# Mutating a minibinder against a Bacillales ferrochelatase

Target, ferrochelatase from Bacillales: MNTLVMHASGGGAVHAEVAALLEGQNVRHIALDSWHTDENIVTVYADRVSRAFSWLPITVQNDSHVLFTVHSQPIDPEKNAEYVAQFEQLAQAIVKKAGIENFHITYRSSGGKANWLAPDVKDKIKELHAAGATGFVTCELLALSADVESYSEVGKECQDVCKELNVPFSVAEFPSDSFDTVVALAELVKKNI

Starting binder, 63 residues: SSSDQEAAITLIVLLMRNYMKIMKKIKDEEDDDGDDSDFKRRIYKIFARRQMSLIMRLMRALQ

Structure prediction before any mutation:
């Protein structure tokens, strides 16, 4: 696990591993599963997306689009239907709170392979620009902290595409260690005690 | 309470394991002579610092 994950398929394996490590010890393990629609977490992301959107020039904002992104996987409905559903549920909750109309579900790190969850975020940017979009925001979901690959793909590589297309681009910050994120996690733990 | 502290400990174990993975990536970049290794190592150090900051702030908030 590279980051703290909020969806069931990513969290379940980690919780089982922790439970095994704690076996025989005088420690109560409380697993936090499927917290991707927690209201405080949704608010953290809505704030990050709104901030990123506000950095776009005001003249392009009406036709600008938000691209939510998670790591792609080989298509396997038995293994990743819940992953996709939870990703989409979080995205829907964020846009409802932020009042965003133009948004899309995208993926990264497929390496262009067939039968992986699609579309790739960079391909979607090109498609939307061809259809008239004037600016873009990327927002990585389901992980609270970046890694080098997500930082590069949803930031640098998308910025390079937008630079070539001559349109503005902004990347939503990961929640990371911000005060609102700490409060959200603390409240989530307290709800489950 | 001790119940709050124990629950915080299990979440902190998960966060600490993630921190250790970041530190391993920093070590792997120290062993790499590639042109981008210093850049990647600096980025991973930032992630490590933020991960530890999250852990410490969460521990305080749960006390």
């Amino acid at each position: 696990m590279n980051t703290l994950v909020m969806h069931a398929s990513g969290g379940g394996a980690v919780h089982a591993e922790v439970a095994a490590l704690l076996e025989g010890q005088n420690v109560r393990h409380i697993a936090l599963d499927s917290w991707h629609t927690d209201e405080n977490i949704v608010t953290v992301y809505a704030d990050r997306v709104s901030r990123a959107f506000s950095w776009l020039p005001i003249t392009v904002q009406n036709d600008s689009h938000v691209l939510f992104t998670v790591h792609s996987q080989p298509i396997d409905p038995e293994k990743n239907a819940e992953y996709v559903a939870q990703f989409e549920q979080l995205a829907q909750a964020i846009v409802k709170k932020a009042g965003i109309e133009n948004f899309h579900i995208t993926y990264r790190s497929s390496g262009g392979k067939a039968n992986w969850l699609a579309p790739d975020v960079k391909d979607k940017i090109k498609e939307l620009h061809a259809a008239g979009a004037t600016g873009f925001v990327t927002c990585e979901l389901l992980a609270l902290s970046a890694d080098v690959e997500s930082y590069s793909e949803v930031g640098k590589e998308c910025q390079d595409v937008c630079k070539e297309l001559n349109v503005p681009f902004s990347v939503a910050e990961f929640p990371s260690d911000s005060f609102d994120t700490v409060v959200a996690l603390a409240e989530l733990v307290k709800k489950n005690i | 309470s001790s119940s709050d502290q124990e629950a915080a400990i299990t979440l902190i174990v998960l966060l600490m394991r993630n921190y250790m993975k970041i530190m391993k990536k920093i070590k792997d970049e120290e062993d790499d002579d590639g042109d981008d290794s210093d850049f990647k190592r600096r980025i991973y150090k930032i992630f490590a610092r933020r991960q530890m900051s999250l852990i410490m702030r969460l521990m305080r908030a749960l006390q």

The binder's N-terminal segment and first helix lay against the target's strand at Arg28 to Ile30 and its helix bearing Val14 and Glu17. The second helix covered target Ala146 to Tyr151, Asp177, and the helix from Val182 to Lys190.

All binding verdicts here were computed from predicted structures, with nothing measured. Each mutant was built on, and compared with, the best binder so far, called the parent.

## Along the two helices

The mutation p.Leu62Ala shortened a leucine that rested on target Ala186, Val189 and Lys190 at the end of the second helix. Predicted binding was far weaker. The mutant could not be placed reliably on the target, suggesting that a methyl group was too small to anchor this end.

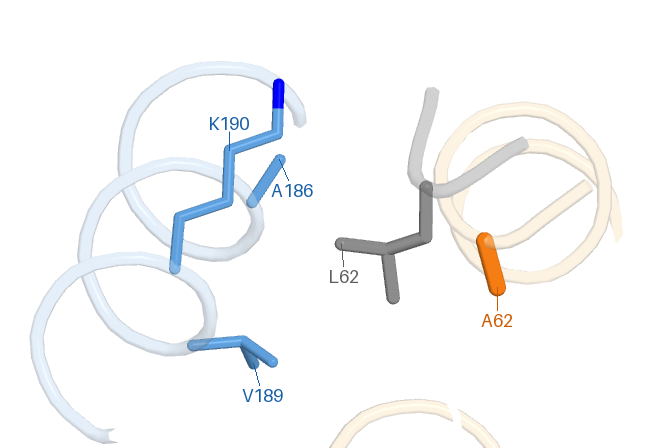
p.Leu62Ala laid onto the parent's pose near Ala186, Val189 and Lys190, with the old side chain gray, the new one orange and target residues blue. The close-ups each come from a single predicted structure, whose polar contacts are dashed; the description keeps to bonds found in a majority of the models.

In p.Lys25Leu + p.Tyr44Trp, the first-helix lysine had only grazed target Glu149, while the second-helix tyrosine had lain against target Val148. The pair was predicted to bind worse. Trp44 reached target Asp147 as well as Val148, and Leu25 found no lasting partner. Lost charge or added bulk could have been responsible.

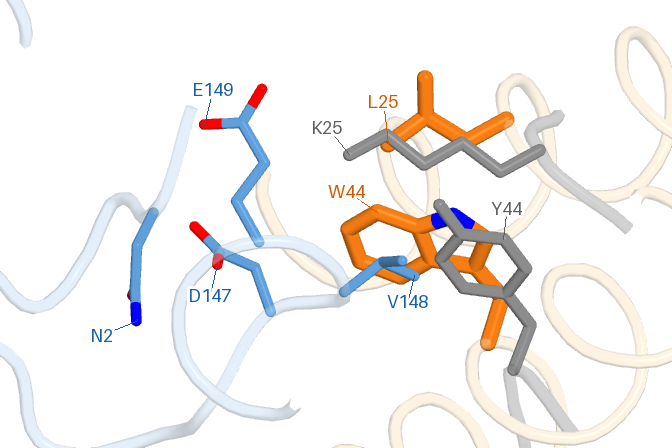
p.Lys25Leu + p.Tyr44Trp with target Asn2, Asp147, Val148 and Glu149.

The second-helix arginine replaced in p.Arg57Gln had touched target Val182 and held target Asp177 by a salt bridge and a backbone hydrogen bond. Predicted binding was essentially unchanged, and the parent stayed. Glutamine kept everything except the salt bridge, so the charge seemed dispensable.

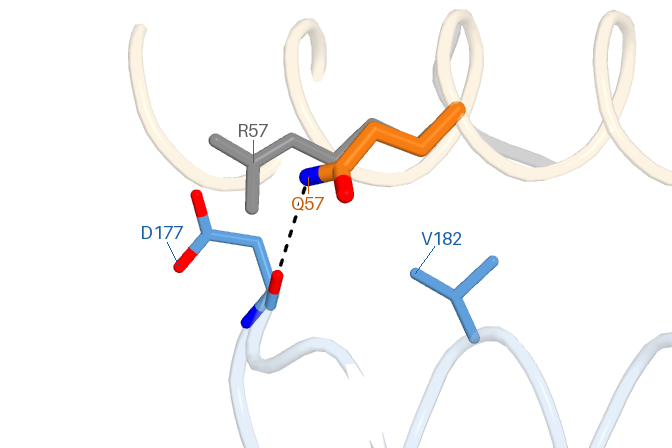
p.Arg57Gln beside target Asp177 and Val182.

On the first helix, p.Leu14Phe + p.Arg17Leu replaced a leucine touching target Val14 and an arginine paired with target Glu17. This mutant was predicted to bind about as well as the parent and was set aside. Neither new residue held a consistent contact, although a new salt bridge between binder Lys25 and target Glu149 may have compensated.

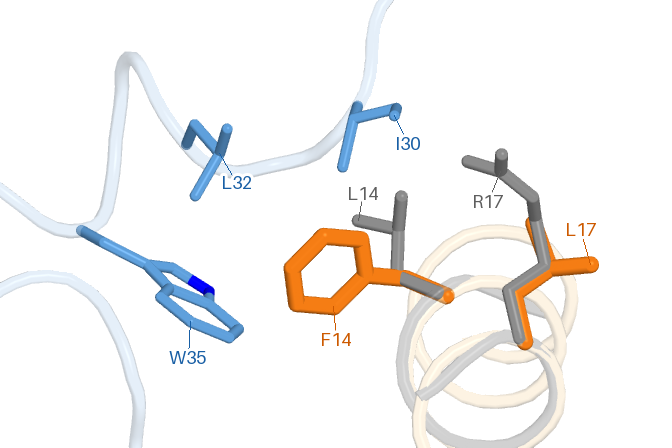
p.Leu14Phe + p.Arg17Leu, with the parent laid onto the mutant's pose, and target Ile30, Leu32 and Trp35.

With p.Leu14Gln, the same leucine against target Val14 became polar. Predicted binding was far stronger, making this the new parent. Gln14 touched target Val5 and Val14, and the binder shifted. Its Asp4 and Ala7 left target Ile193, while backbone hydrogen bonds formed from its Glu6 to target Arg28 and from its Ala8 to target Arg28 and Ile30. This strand pairing probably explained the gain, though the contacts did not reveal why glutamine encouraged it.

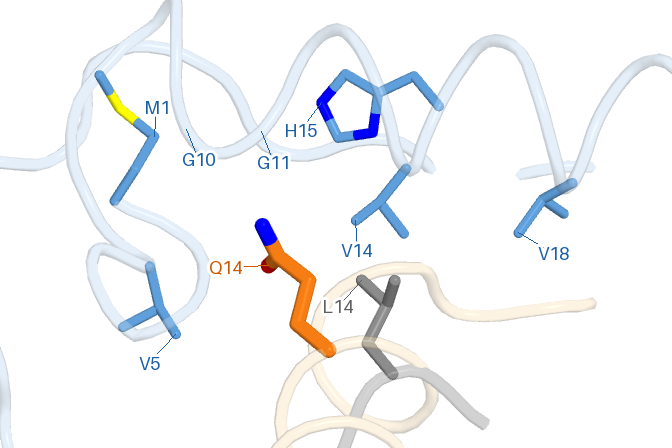
p.Leu14Gln among target residues including Val5, Val14, His15 and Val18.

## The N-terminal segment and first helix

The mutation p.Ala7Ile enlarged a strand residue that only brushed target Val27, Arg28 and Ile30. It made no real difference to predicted binding and was dropped. Isoleucine settled against target Ile30, apparently tolerated but unnecessary.

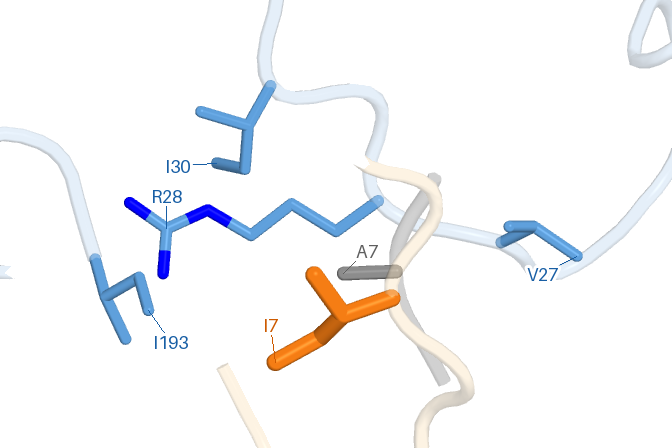
p.Ala7Ile near target Val27, Arg28, Ile30 and Ile193.

In p.Thr10Glu + p.Arg50Lys, the threonine opening the first helix had touched target Val14 and His15 and hydrogen-bonded to target His29 and the Ile30 backbone. The second-helix arginine had leaned on target Asp177. The mutant was predicted to bind better, and both mutations were carried forward. Glu10 hydrogen-bonded to both histidines, touched target Ala31 and kept the backbone pairing with Ile30, while Lys50 stayed against Asp177. A carboxylate suits histidine donors and was the likelier cause, but neither mutation was tried alone.

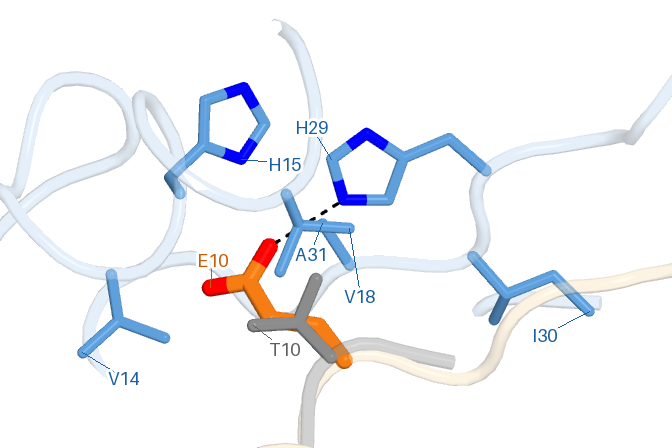
p.Thr10Glu with target residues including His15, His29, Ile30 and Ala31.

One position along, p.Leu11Tyr replaced a leucine nestled against target Leu185 and Val189. Predicted binding became much weaker. Tyrosine kept those partners, added target Leu32 and Trp35, and hydrogen-bonded to Trp35. However, binder Gln5, Ile9 and Gln51 lost their respective contacts with target Asn26, Ile30 and Ser145. The larger ring may have pushed the binder out of its seat.

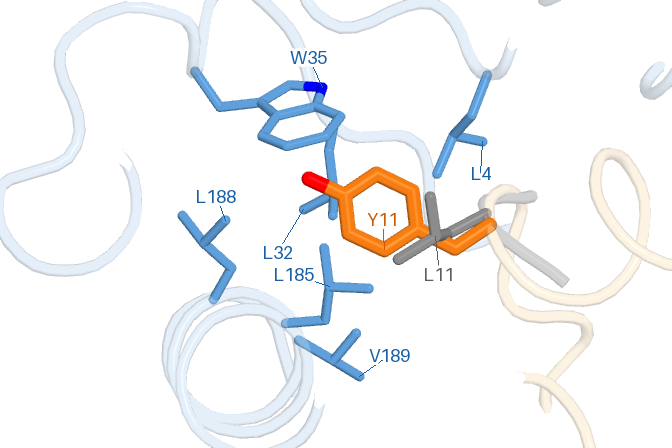
p.Leu11Tyr among target residues including Leu32, Trp35, Leu185 and Val189.

For p.Glu6Arg + p.Asn18Gln, the loop glutamate had touched target Val27 and paired with the Arg28 backbone, whereas the first-helix asparagine had no regular partner. Predicted binding held level, so the parent remained. Arg6 lost the Val27 contact and Gln18 reached target Asn2. The backbone bond survived the charge reversal, plausibly because it needed no particular side chain.

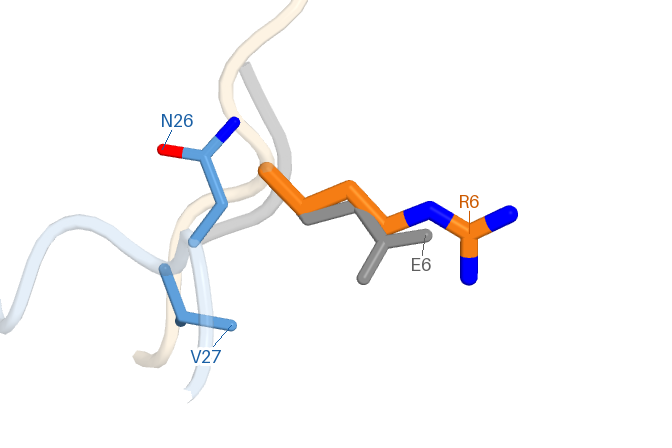
p.Glu6Arg beside target Asn26 and Val27.

The mutation p.Leu15Glu put a charge at a first-helix position with no persistent target contact. The mutant was predicted to bind far worse. No dependable pose emerged, and the contacts offered no explanation. Perhaps the leucine supported the binder's own fold, or the carboxylate faced nonpolar surroundings.

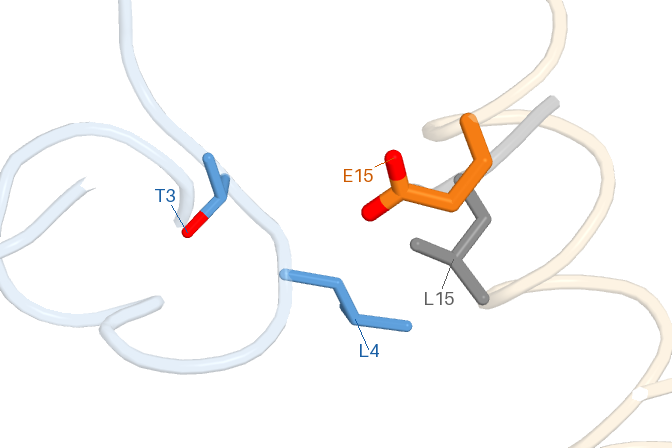
p.Leu15Glu near target Thr3 and Leu4.

In the N-terminal loop, p.Gln5Met replaced a glutamine that hydrogen-bonded to target Asn26 and lay along target Val27 and Arg28. Predicted binding was much the same, and the mutation was not kept. Methionine touched all three without the hydrogen bond, implying that packing sufficed here.

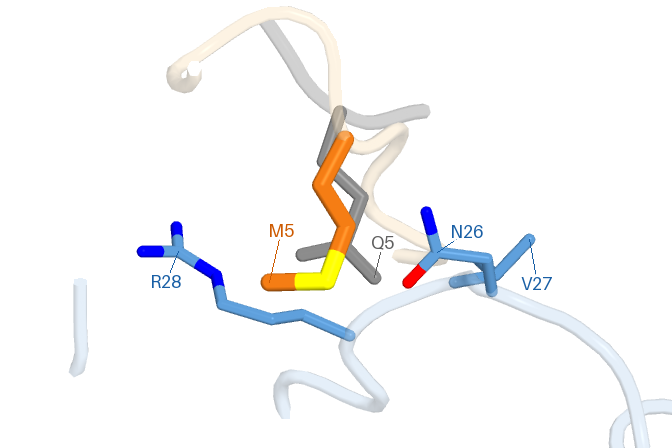
p.Gln5Met alongside target Asn26, Val27 and Arg28.

## Around the target's histidines and strand

With p.Glu10Ile, a branched hydrocarbon replaced the glutamate bonded to target His15 and His29. Predicted binding was far weaker. Ile10 touched only target Val18, and binder Gln5 and Glu6 lost their hydrogen bonds to target Asn26 and Arg28. Losing the histidine bonds seemed to loosen the neighboring segment too.

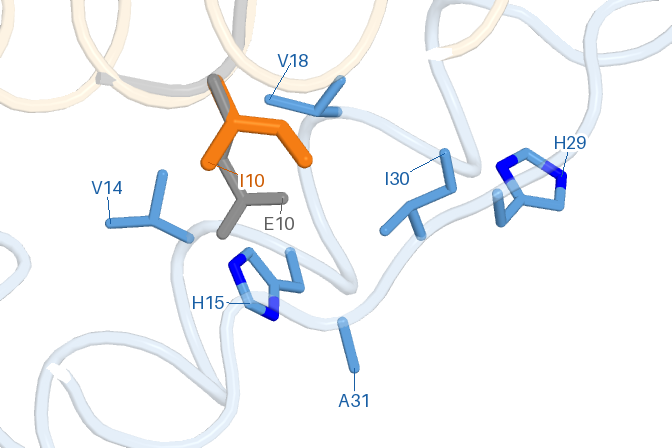
p.Glu10Ile with target residues including His15, Val18 and His29.

The mutation p.Glu10Lys reversed the charge of that same histidine-bound glutamate. This mutant was predicted to bind much worse than the parent. The binder shifted, Lys10 lay against target Val27 and Ile30, and the same Gln5 and Glu6 bonds disappeared. Lysine's ammonium group cannot accept hydrogen bonds, which probably made it a poor substitute.

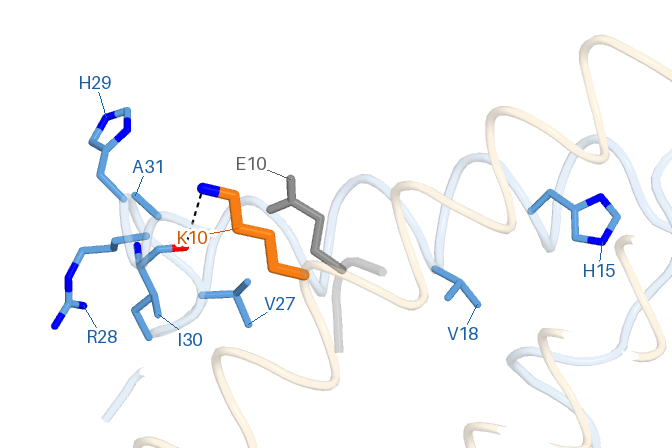
p.Glu10Lys with target residues including His15, Val27, His29 and Ile30.

On the binder's strand, p.Ala8Val enlarged an alanine that touched target Leu22 and paired with the backbone of target Arg28 and Ile30. Predicted binding was stronger, and the mutant became the parent. Valine preserved those contacts and added target Val27. Its branched side chain favors strands and likely filled this hydrophobic patch more fully.

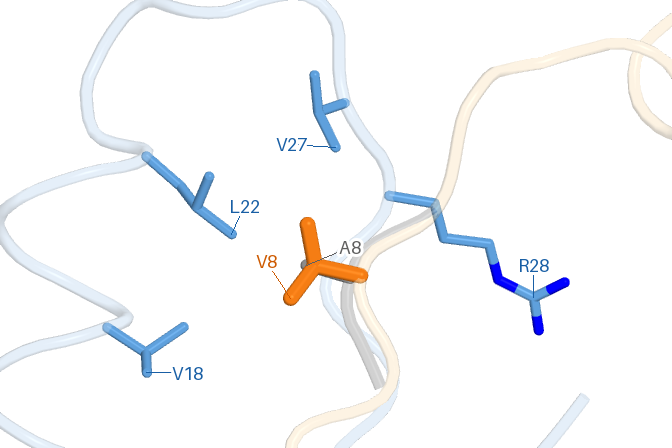
p.Ala8Val near target Val18, Leu22, Val27 and Arg28.

In this parent, p.Glu10Met exchanged the glutamate bonded to target His15 and His29 for a flexible, nonpolar chain. The result was far weaker predicted binding. Methionine touched both histidines and target Val18, Ile30 and Ala31, and kept the backbone bond to Ile30, but it hydrogen-bonded to neither histidine. Broader packing apparently could not replace those polar bonds.

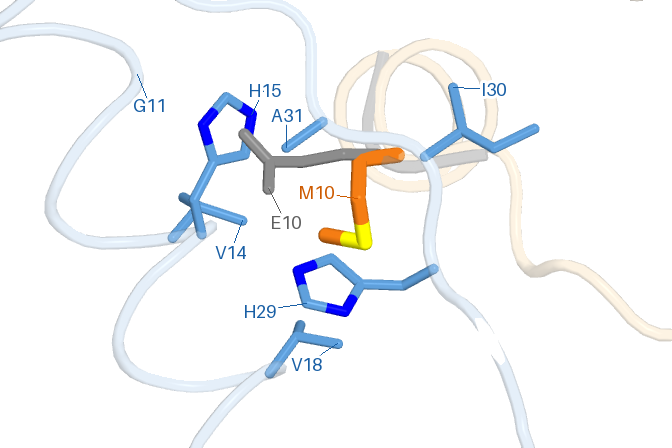
p.Glu10Met with target residues including His15, Val18, His29 and Ala31.

## The target loop around Asp147

The second-helix phenylalanine replaced in p.Phe47Leu had covered target Ala146, Asp147, Val148 and Tyr151. The mutant was predicted to bind comparably and was not adopted. Leucine retained only Ala146 and Asp147, but binder Ile43 picked up target Tyr151, possibly making up for the missing ring.

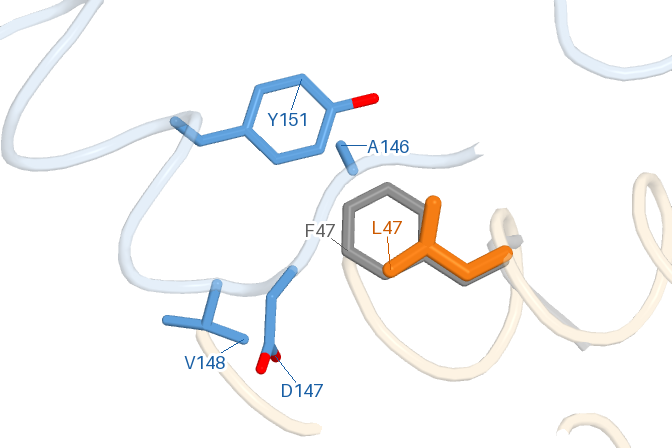
p.Phe47Leu against target Ala146, Asp147, Val148 and Tyr151.

## The whole interface

The best design carried p.Ala8Val + p.Thr10Glu + p.Leu14Gln + p.Arg50Lys. It had a confidently modelled interface and was predicted to bind far better than the starting binder.

Its sequence: SSSDQEAVIELIVQLMRNYMKIMKKIKDEEDDDGDDSDFKRRIYKIFARKQMSLIMRLMRALQ

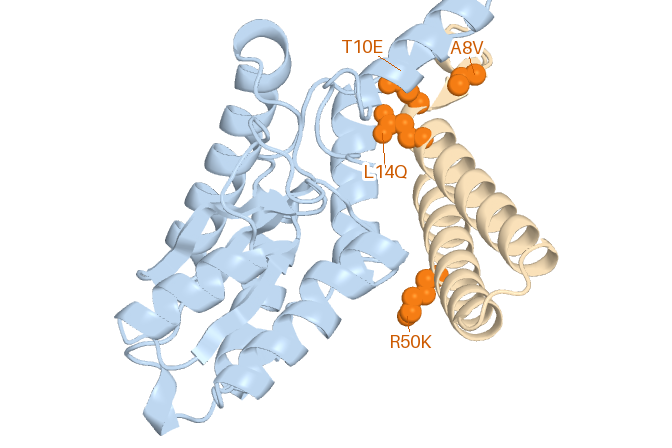
The final complex, with the target pale blue, the binder pale orange and side chains differing from the start as orange spheres.

The predictions favored a binder that paired its backbone with target Arg28 and Ile30. At binder position 8, they preferred valine to alanine against target Leu22 and Val27. At position 10, they favored glutamate accepting hydrogen bonds from target His15 and His29, and at position 14, glutamine over leucine. Leucines at binder positions 11 and 62 suited the target's hydrophobic helix face from Leu185 to Val189. Binder positions 5, 6, 7, 47 and 57 tolerated the substitutions tried.

The changes to avoid, by these predictions, were nonpolar or positive residues at binder position 10, tyrosine's bulk at 11, a negative charge at 15 and truncation at 62. Extra contacts at one position did not help when the bonds seating the binder were lost.